# Substitutions in a helical minibinder against a DUF427 protein

A phenylalanine on a strand, followed closely by a loop bearing a proline and a second phenylalanine, marked the site on the target, a DUF427 domain-containing protein from Pseudomonas knackmussii. All structures and effects described here came from computational prediction of the interface, and none was measured.

Target sequence: MNTPAHEHPIQIKTHSGRVDVHYDGELIASTQDALVLQEANYPPVFYIPERDTRPGYFVRSPHHTFCPFKGEASYYNLVHEGRVSENAAWTYEAPKASVAMIRGHIAFYPEQVRIHAED

Starting binder, 73 residues: QNRRLREELREIFQDLFRRFDEMLDEMREELARLAASGGDEEEIRRLEYQLEEFEQNYYELAEFYARNFFPYP

This is the structural model for those sequences.
Amino acid sequence: MNTPAHEHPIQIKTHSGRVDVHYDGELIASTQDALVLQEANYPPVFYIPERDTRPGYFVRSPHHTFCPFKGEASYYNLVHEGRVSENAAWTYEAPKASVAMIRGHIAFYPEQVRIHAED
Amino acid sequence: QNRRLREELREIFQDLFRRFDEMLDEMREELARLAASGGDEEEIRRLEYQLEEFEQNYYELAEFYARNFFPYP
Repeated sequence: MNTPAHEHPIQIKTHSGRVDVHYDGELIASTQDALVLQEANYPPVFYIPERDTRPGYFVRSPHHTFCPFKGEASYYNLVHEGRVSENAAWTYEAPKASVAMIRGHIAFYPEQVRIHAED
Repeated sequence: QNRRLREELREIFQDLFRRFDEMLDEMREELARLAASGGDEEEIRRLEYQLEEFEQNYYELAEFYARNFFPYP
């Protein structure tokens, strides 16, 4: 079986330190257990355990996308006091085996939230 | 730059990969059934070859897609 590692590397590491996510001035996630996904030459992405998010700010979206390396992504809208940011966060409910660690985690478009990561 | 065309192509590629991924799963399941039932070794080798070729083509196209479309999510 051929592996895609030399064509499209993906590495996942645990982040040492607290990661906070703010939306519309509100703290919507805070974790000591974030993952950092590094894919090819793209910017790194924080993946936050769903248990460390505040669910009242997240509304399931019918939007889905497909990545040939990671699988099917599901989306959330972010909401606060009448503001809605559509498809601002995503999750892989059944990620491909090579990235299984991101299961149960949520990631965010960086222009939709403020992310503060301690080292 | 035709951003509308790029977005349409992105959606087409995503649909294509989803369908190819389903086909790969079906081929893997067929191979597993034959191997588990003590099936014809020549047929098993033929399916293994076909699966390897399909996977190679799938990931070559996936790499082309990844180079041409930004990865979020």

In the starting model, the binder's first helix surrounded target Phe66 with Gln14, Phe17, Arg18 and Asp21. Its second helix covered target Pro68 and Phe69, and its C-terminal loop reached the target's aromatic residues Tyr42, Tyr75, Trp90, Tyr92 and Tyr109. Each variant was made from, and compared with, the best design so far.

## 1. Q14N/E52D/E55W/P71E

Q14N/E52D/E55W/P71E ranked far below the starting design. Binder Gln14 had lain against target Thr65 and Phe66 and hydrogen-bonded to the Phe66 backbone, which a shorter asparagine might not reach. Binder Pro71 had rested on target Tyr42, while the two replaced glutamates only grazed the target's N-terminus. The variant could not be placed reliably, so the cause remained open.

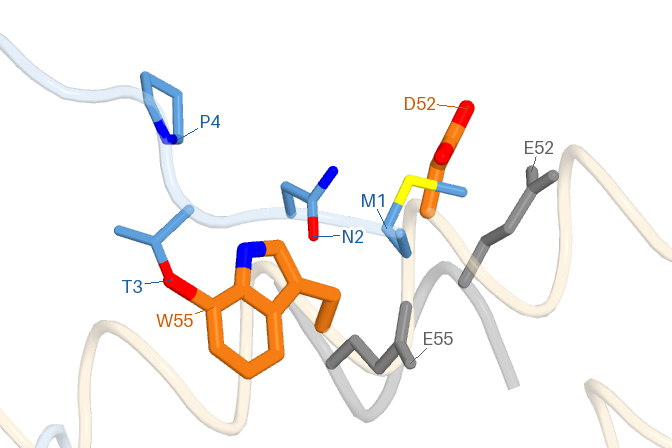
E55W and E52D near target Met1 to Pro4, with old side chains gray, new ones orange and target residues blue. The close-ups each come from a single predicted structure, whose polar contacts are dashed; a bond that most other predictions lack is treated as absent in the text.

## 2. F17H/D21N/E63A/Y65I

F17H/D21N/E63A/Y65I also ranked far worse, and gave no dependable binding geometry. It replaced two binder aromatics that touched target Pro68 and neutralized the aspartate paired with target Lys96. Removing binder Glu63 might have eased repulsion from target Glu7, but any such benefit was apparently outweighed.

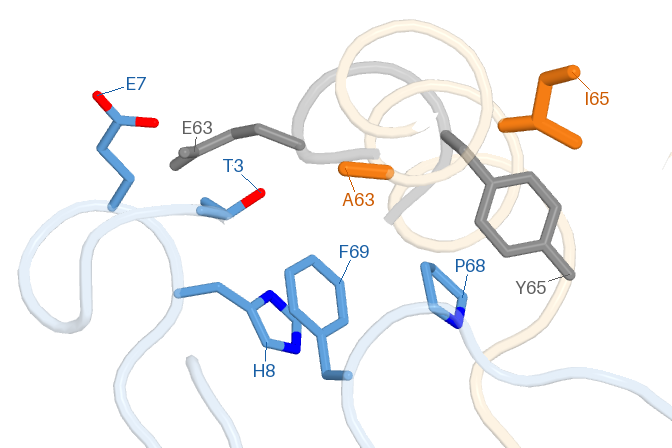
E63A and Y65I beside target Glu7, His8, Pro68 and Phe69.

## 3. F17N

F17N alone was predicted to impair binding. Asparagine still touched target Phe66 and Pro68, but the binder shifted: its Gln14 lost packing against Phe66, its Tyr65 left Pro68, and its Tyr58 lost a hydrogen bond to target Lys96. The large nonpolar ring had probably seated the first helix on this hydrophobic patch better than a small amide could.

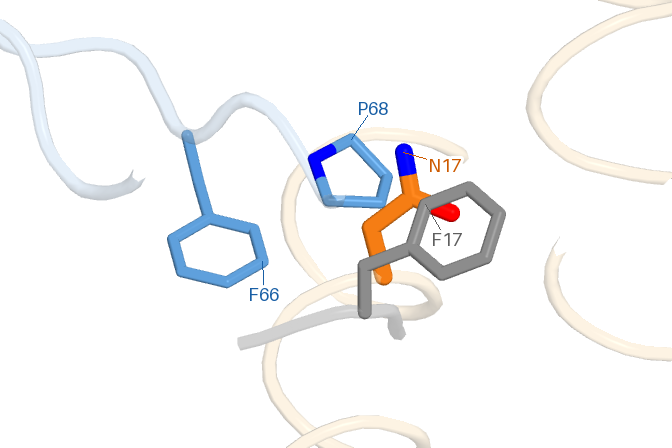
F17N next to target Phe66 and Pro68.

## 4. F17S/Q56T/P71H/Y72L

F17S/Q56T/P71H/Y72L scored below the starting design. Binder Ser17 kept contact with target Phe66 but no longer reached Pro68. In the binder's loop, Leu72 met target Cys67 instead of the Val45, Trp90, Tyr109 and Pro110 surface that tyrosine had covered. Binder His71 stayed on target Tyr42, and Thr56 gained a hydrogen bond to target Asn2. Lost aromatic packing was a plausible cause.

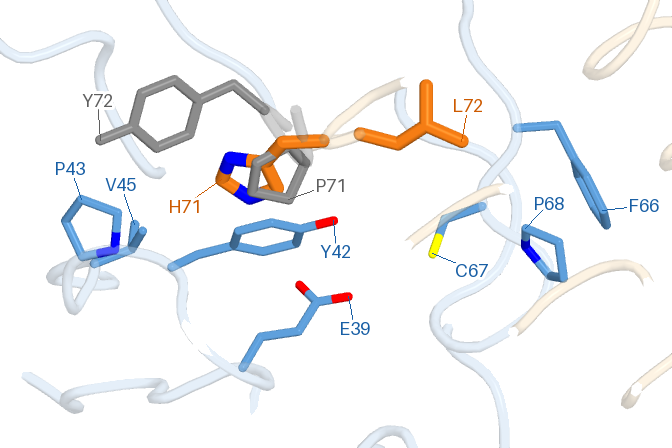
Y72L and P71H among target Tyr42, Val45 and Cys67.

## 5. E48R/P71H

E48R/P71H ranked higher and became the best design so far. Binder His71 lay against target Tyr42, as proline had, and position 48 in the second helix made no lasting contact before or after. Binder Glu63 gained packing against target His6. These modest changes did not clearly explain the gain or show which substitution produced it.

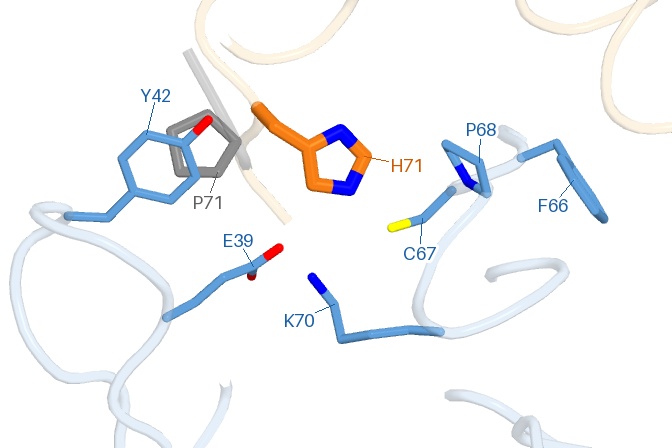
P71H with target Tyr42, Phe66, Cys67 and Pro68.

## 6. Y59R

Y59R left the ranking about unchanged and was not kept. Tyr59, in the binder's second helix, had touched target Pro4, His6 and Phe69, whereas arginine found no consistent partner. The tyrosine's packing therefore seemed to contribute less than its extent suggested.

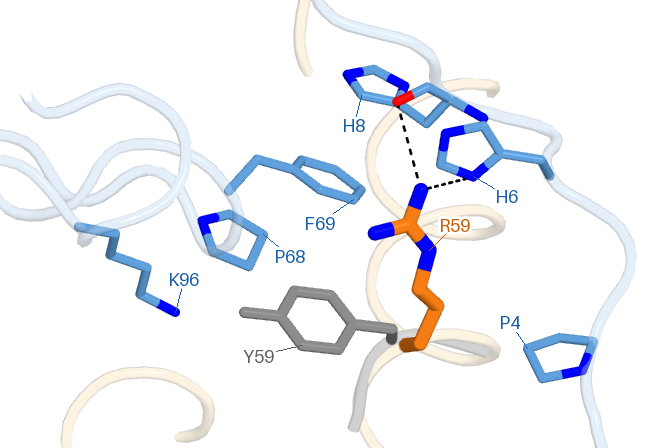
Y59R near target Pro4, His6 and Phe69.

## 7. P73A

P73A was predicted to improve binding and was carried forward. The binder's terminal proline had contacted target Tyr75 and Trp90, with a backbone hydrogen bond to Tyr92. Alanine retained only the Trp90 contact, while binder His71 gained a hydrogen bond to target Tyr109. A smaller, less constrained last residue may have let the loop settle more comfortably.

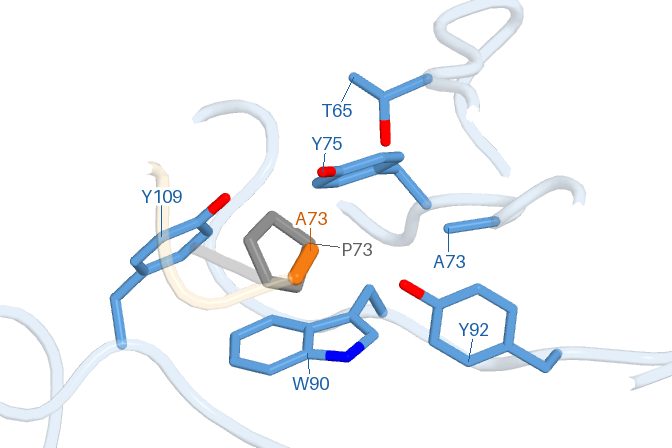
P73A beside target Tyr75, Trp90, Tyr92 and Tyr109.

## 8. A62I/Y72W

With A62I/Y72W, the design ranked lower. Binder Ile62 still faced target Pro68 and Phe69, but Trp72 left the surface around target Trp90 and Tyr109 for Tyr42 and Cys67 to Phe69. The binder moved, and its Tyr58 lost contact with target Pro68 and its hydrogen bond to Lys96. Extra bulk at either position could have disturbed the fit.

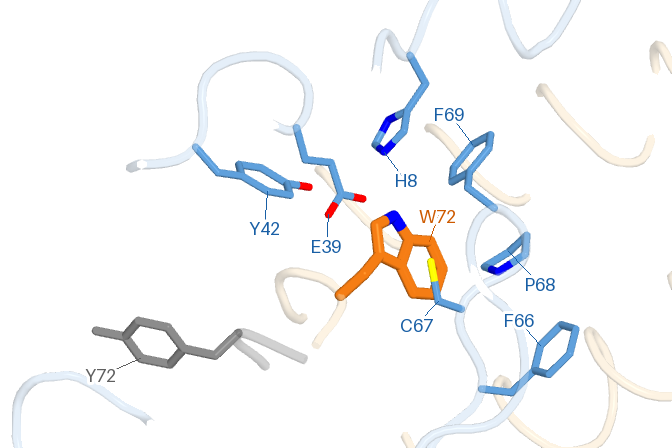
Y72W near target Tyr42, Cys67, Pro68 and Phe69, with the old binder laid onto the new pose.

## 9. Y59W/R67M

Y59W/R67M scored about level with the best design so far and was set aside. Binder Trp59 kept target Phe69 and extended to Met1, Thr3 and Pro4, while Met67, like the arginine it replaced, only brushed target Tyr42. Binder His71 exchanged its hydrogen bond to target Tyr109 for contact with Thr65. Broader coverage of the target's N-terminus brought no net benefit.

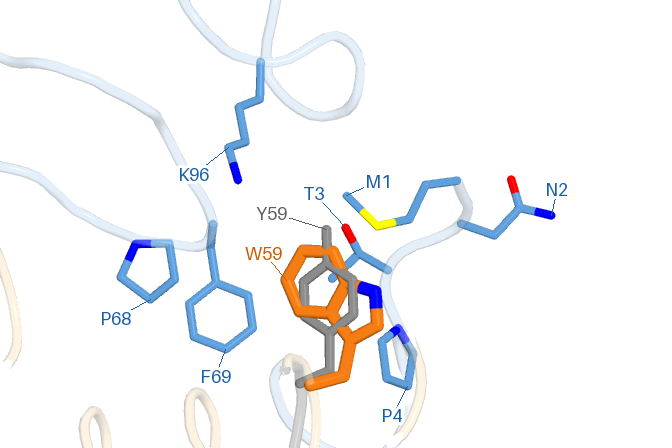
Y59W with target Met1, Thr3, Pro4 and Phe69.

## 10. D21S/E63D/R67K/Y72R

D21S/E63D/R67K/Y72R ranked better, and all four substitutions were carried forward. Binder Ser21 stayed on target Phe66 and replaced the salt bridge to Lys96 with a hydrogen bond. Where binder Glu63 had sat close to the like-charged target Glu7, the shorter Asp63 hydrogen-bonded to that residue's backbone, and binder Lys67 formed a salt bridge with its side chain.

Binder Arg72 gave up much of the tyrosine's packing but held target Tyr109, added a backbone hydrogen bond to it and paired with target Glu111. Better charge matching was a likely explanation, although no single substitution could be credited.

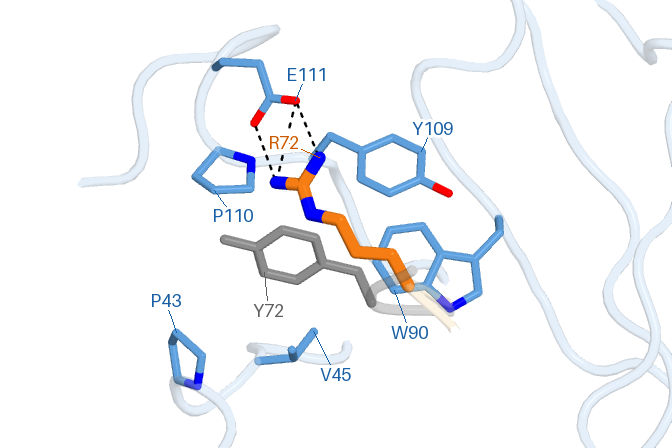
Y72R among target Trp90, Tyr109, Pro110 and Glu111.

## 11. F13L

F13L made no appreciable difference to the ranking and was not adopted. Neither side chain at this first-helix position made persistent contact with the target, which probably explained why a smaller hydrophobic residue was tolerated.

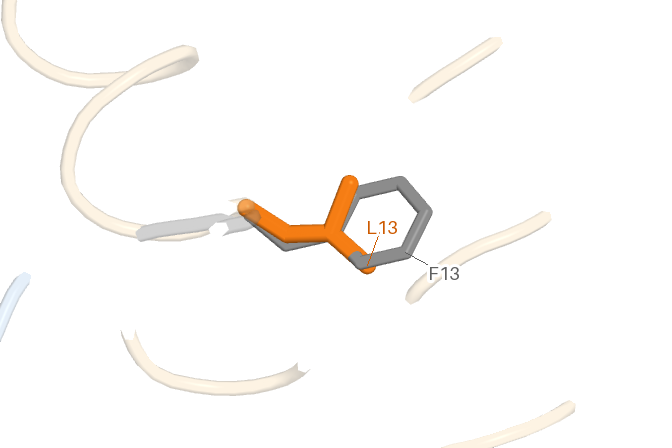
F13L, with no target residue close enough to be drawn.

## 12. R4A/E55M

The ranking held steady with R4A/E55M, so the best design so far stood. Binder position 4 remained outside the interface. In the second helix, Met55 and nearby Leu51 picked up contact with target Met1, but packing against a probably mobile chain end appeared to be worth little.

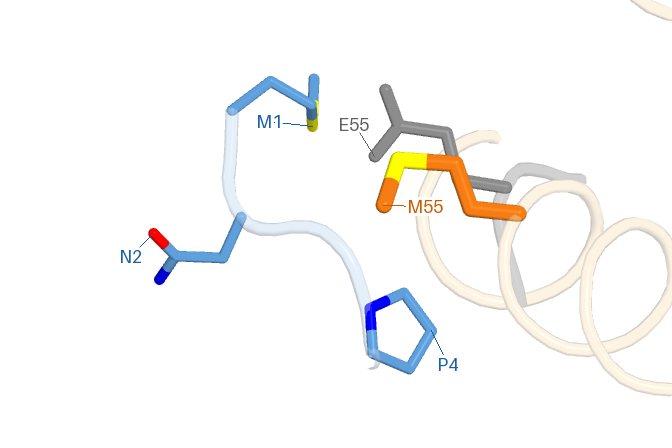
E55M near target Met1, Asn2 and Pro4.

## 13. E29A

E29A ranked about the same and was left out. This position on the binder's first helix had no regular target partner as glutamate or alanine. Binder Ala66 lost contact with target His8 at no evident cost.

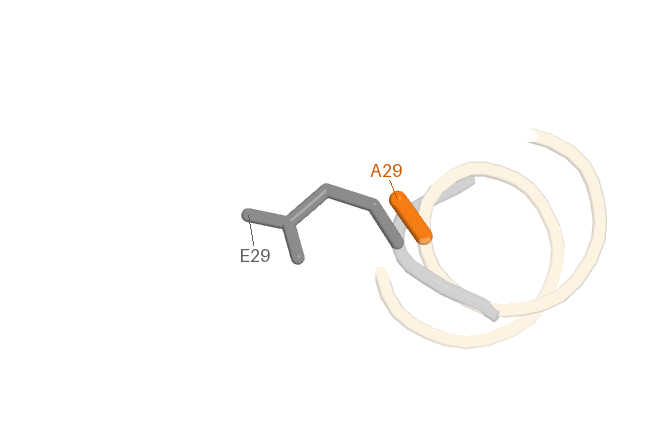
E29A, too far from the target for any of its residues to appear.

## 14. Y59K/A73L

Y59K/A73L scored far below the best design so far. Binder Lys59 traded packing on target His6 and Phe69 for a hydrogen bond to the Ala5 backbone. Binder Ala73 had by now been sitting on target Trp90, with backbone hydrogen bonds to target Lys70 and Tyr92. Leucine lost all of these and moved to target Cys67, while binder His71 and Arg72 also lost packing. Since Y59R had been tolerated earlier, a displaced terminus seemed the likelier cause, though A73L was not tested alone.

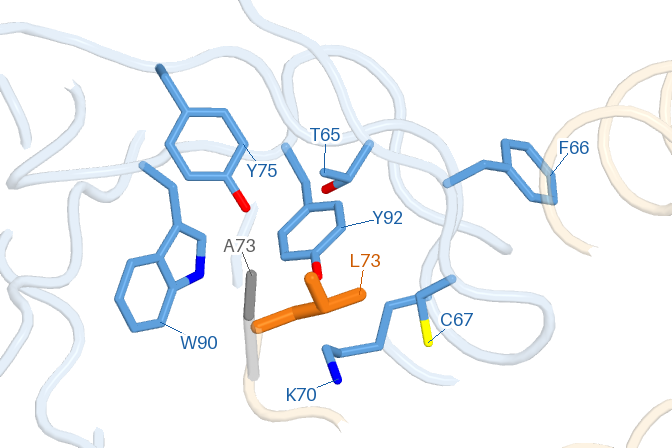
A73L beside target Cys67, Lys70, Trp90 and Tyr92.

## 15. E22K/F70P/H71M/R72P

E22K/F70P/H71M/R72P ranked neither clearly higher nor lower and was not retained. Binder Pro70 largely withdrew from target Tyr42, but Met71 took over, hydrogen-bonding to it through the backbone and also covering target Cys67 to Phe69. Binder Pro72 lost the salt bridge to target Glu111 yet kept the backbone bond to Tyr109, and binder Lys22 stayed clear of the interface. Gains and losses within the loop may have cancelled.

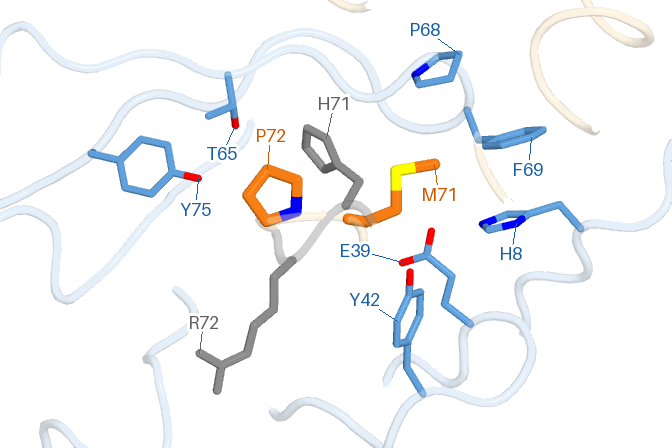
H71M and R72P with target Tyr42, Thr65, Pro68 and Phe69.

## 16. D63F/A66E/R72M/A73K

D63F/A66E/R72M/A73K was predicted to impair binding severely. Binder Phe63 lost the hydrogen bond to the backbone of target Glu7. Binder Glu66 bonded to target Tyr42 but brought negative charge close to Glu39, and binder Met72 abandoned target Tyr109 and Glu111 for Cys67 and Pro68. Although its Lys73 preserved the terminal backbone bonds, the binder shifted. Repulsion and lost polar pairing probably both contributed.

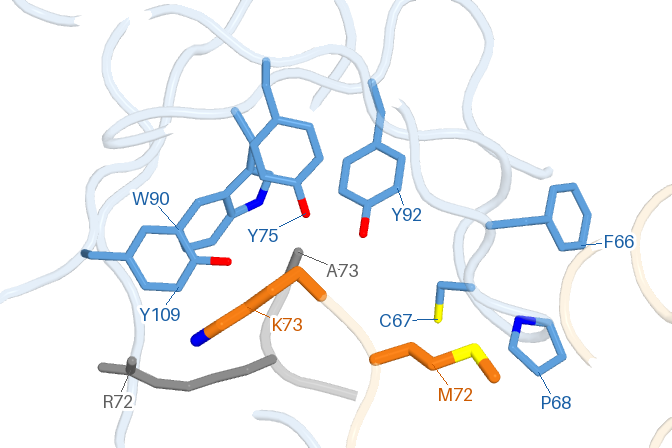
A73K and R72M among target Cys67, Pro68, Trp90 and Tyr109.

## 17. E55M

On its own, E55M scored on a par with the best design so far and was not kept. The binder's methionine reached target Pro4, where glutamate had made no lasting contact. As in variant 12, added packing near the target's N-terminus did not raise the ranking.

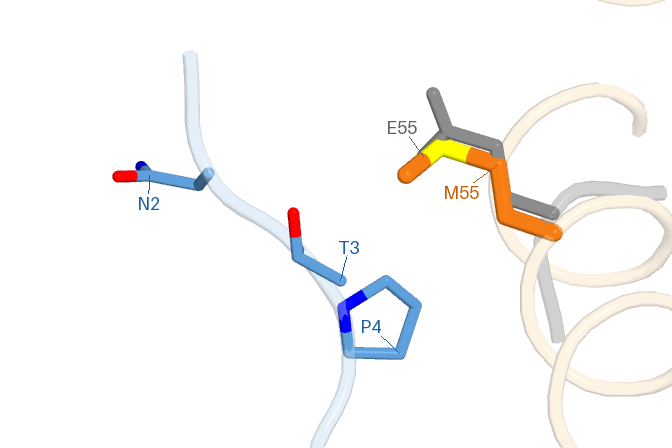
E55M next to target Asn2, Thr3 and Pro4.

## The final design

Variant 10 was the best overall. It carried D21S/E48R/E63D/R67K/P71H/Y72R/P73A, ranked far above the starting design and had a confidently predicted interface.

Final sequence: QNRRLREELREIFQDLFRRFSEMLDEMREELARLAASGGDEEEIRRLRYQLEEFEQNYYELADFYAKNFFHRA

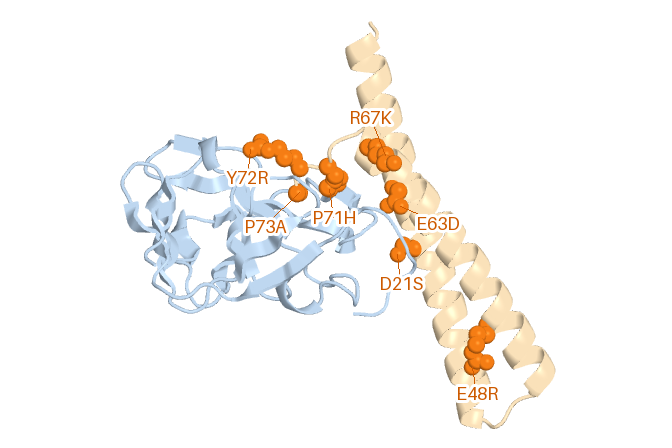
The whole final complex, with the target pale blue, the binder pale orange and side chains that differ from the start as orange spheres.

## What this target wanted from a binder

The predictions favored a close nonpolar fit over target Phe66, Pro68 and Phe69, supplied by binder Phe17, Tyr58 and Tyr65 alongside the small Ala62 and Ala66. Of these, only Phe17 was tested alone. Polar contacts bordered the patch: binder Gln14 with the backbone of target Phe66, Arg18 with target Glu72, and Ser21 with target Lys96. Near target Glu7, the favored combination was a short aspartate at binder position 63 and lysine at 67.

In the binder's loop, the predictions favored alanine at 73 against target Trp90, and a residue at 72 that stayed with target Tyr109. Arginine did so while also pairing with target Glu111, though proline served in a remodelled loop. Histidine at 71 belonged to the best design, and methionine was tolerated in that remodelled loop.

The clearest thing to avoid was a small polar residue at binder position 17. Evidence from combined substitutions also argued against bulk at 62 or 73, an acid at 66, and leucine, methionine or tryptophan at 72, each of which strayed toward target Cys67. Extra hydrophobic contact with the target's N-terminus from positions 55 and 59 offered no predicted gain in binding.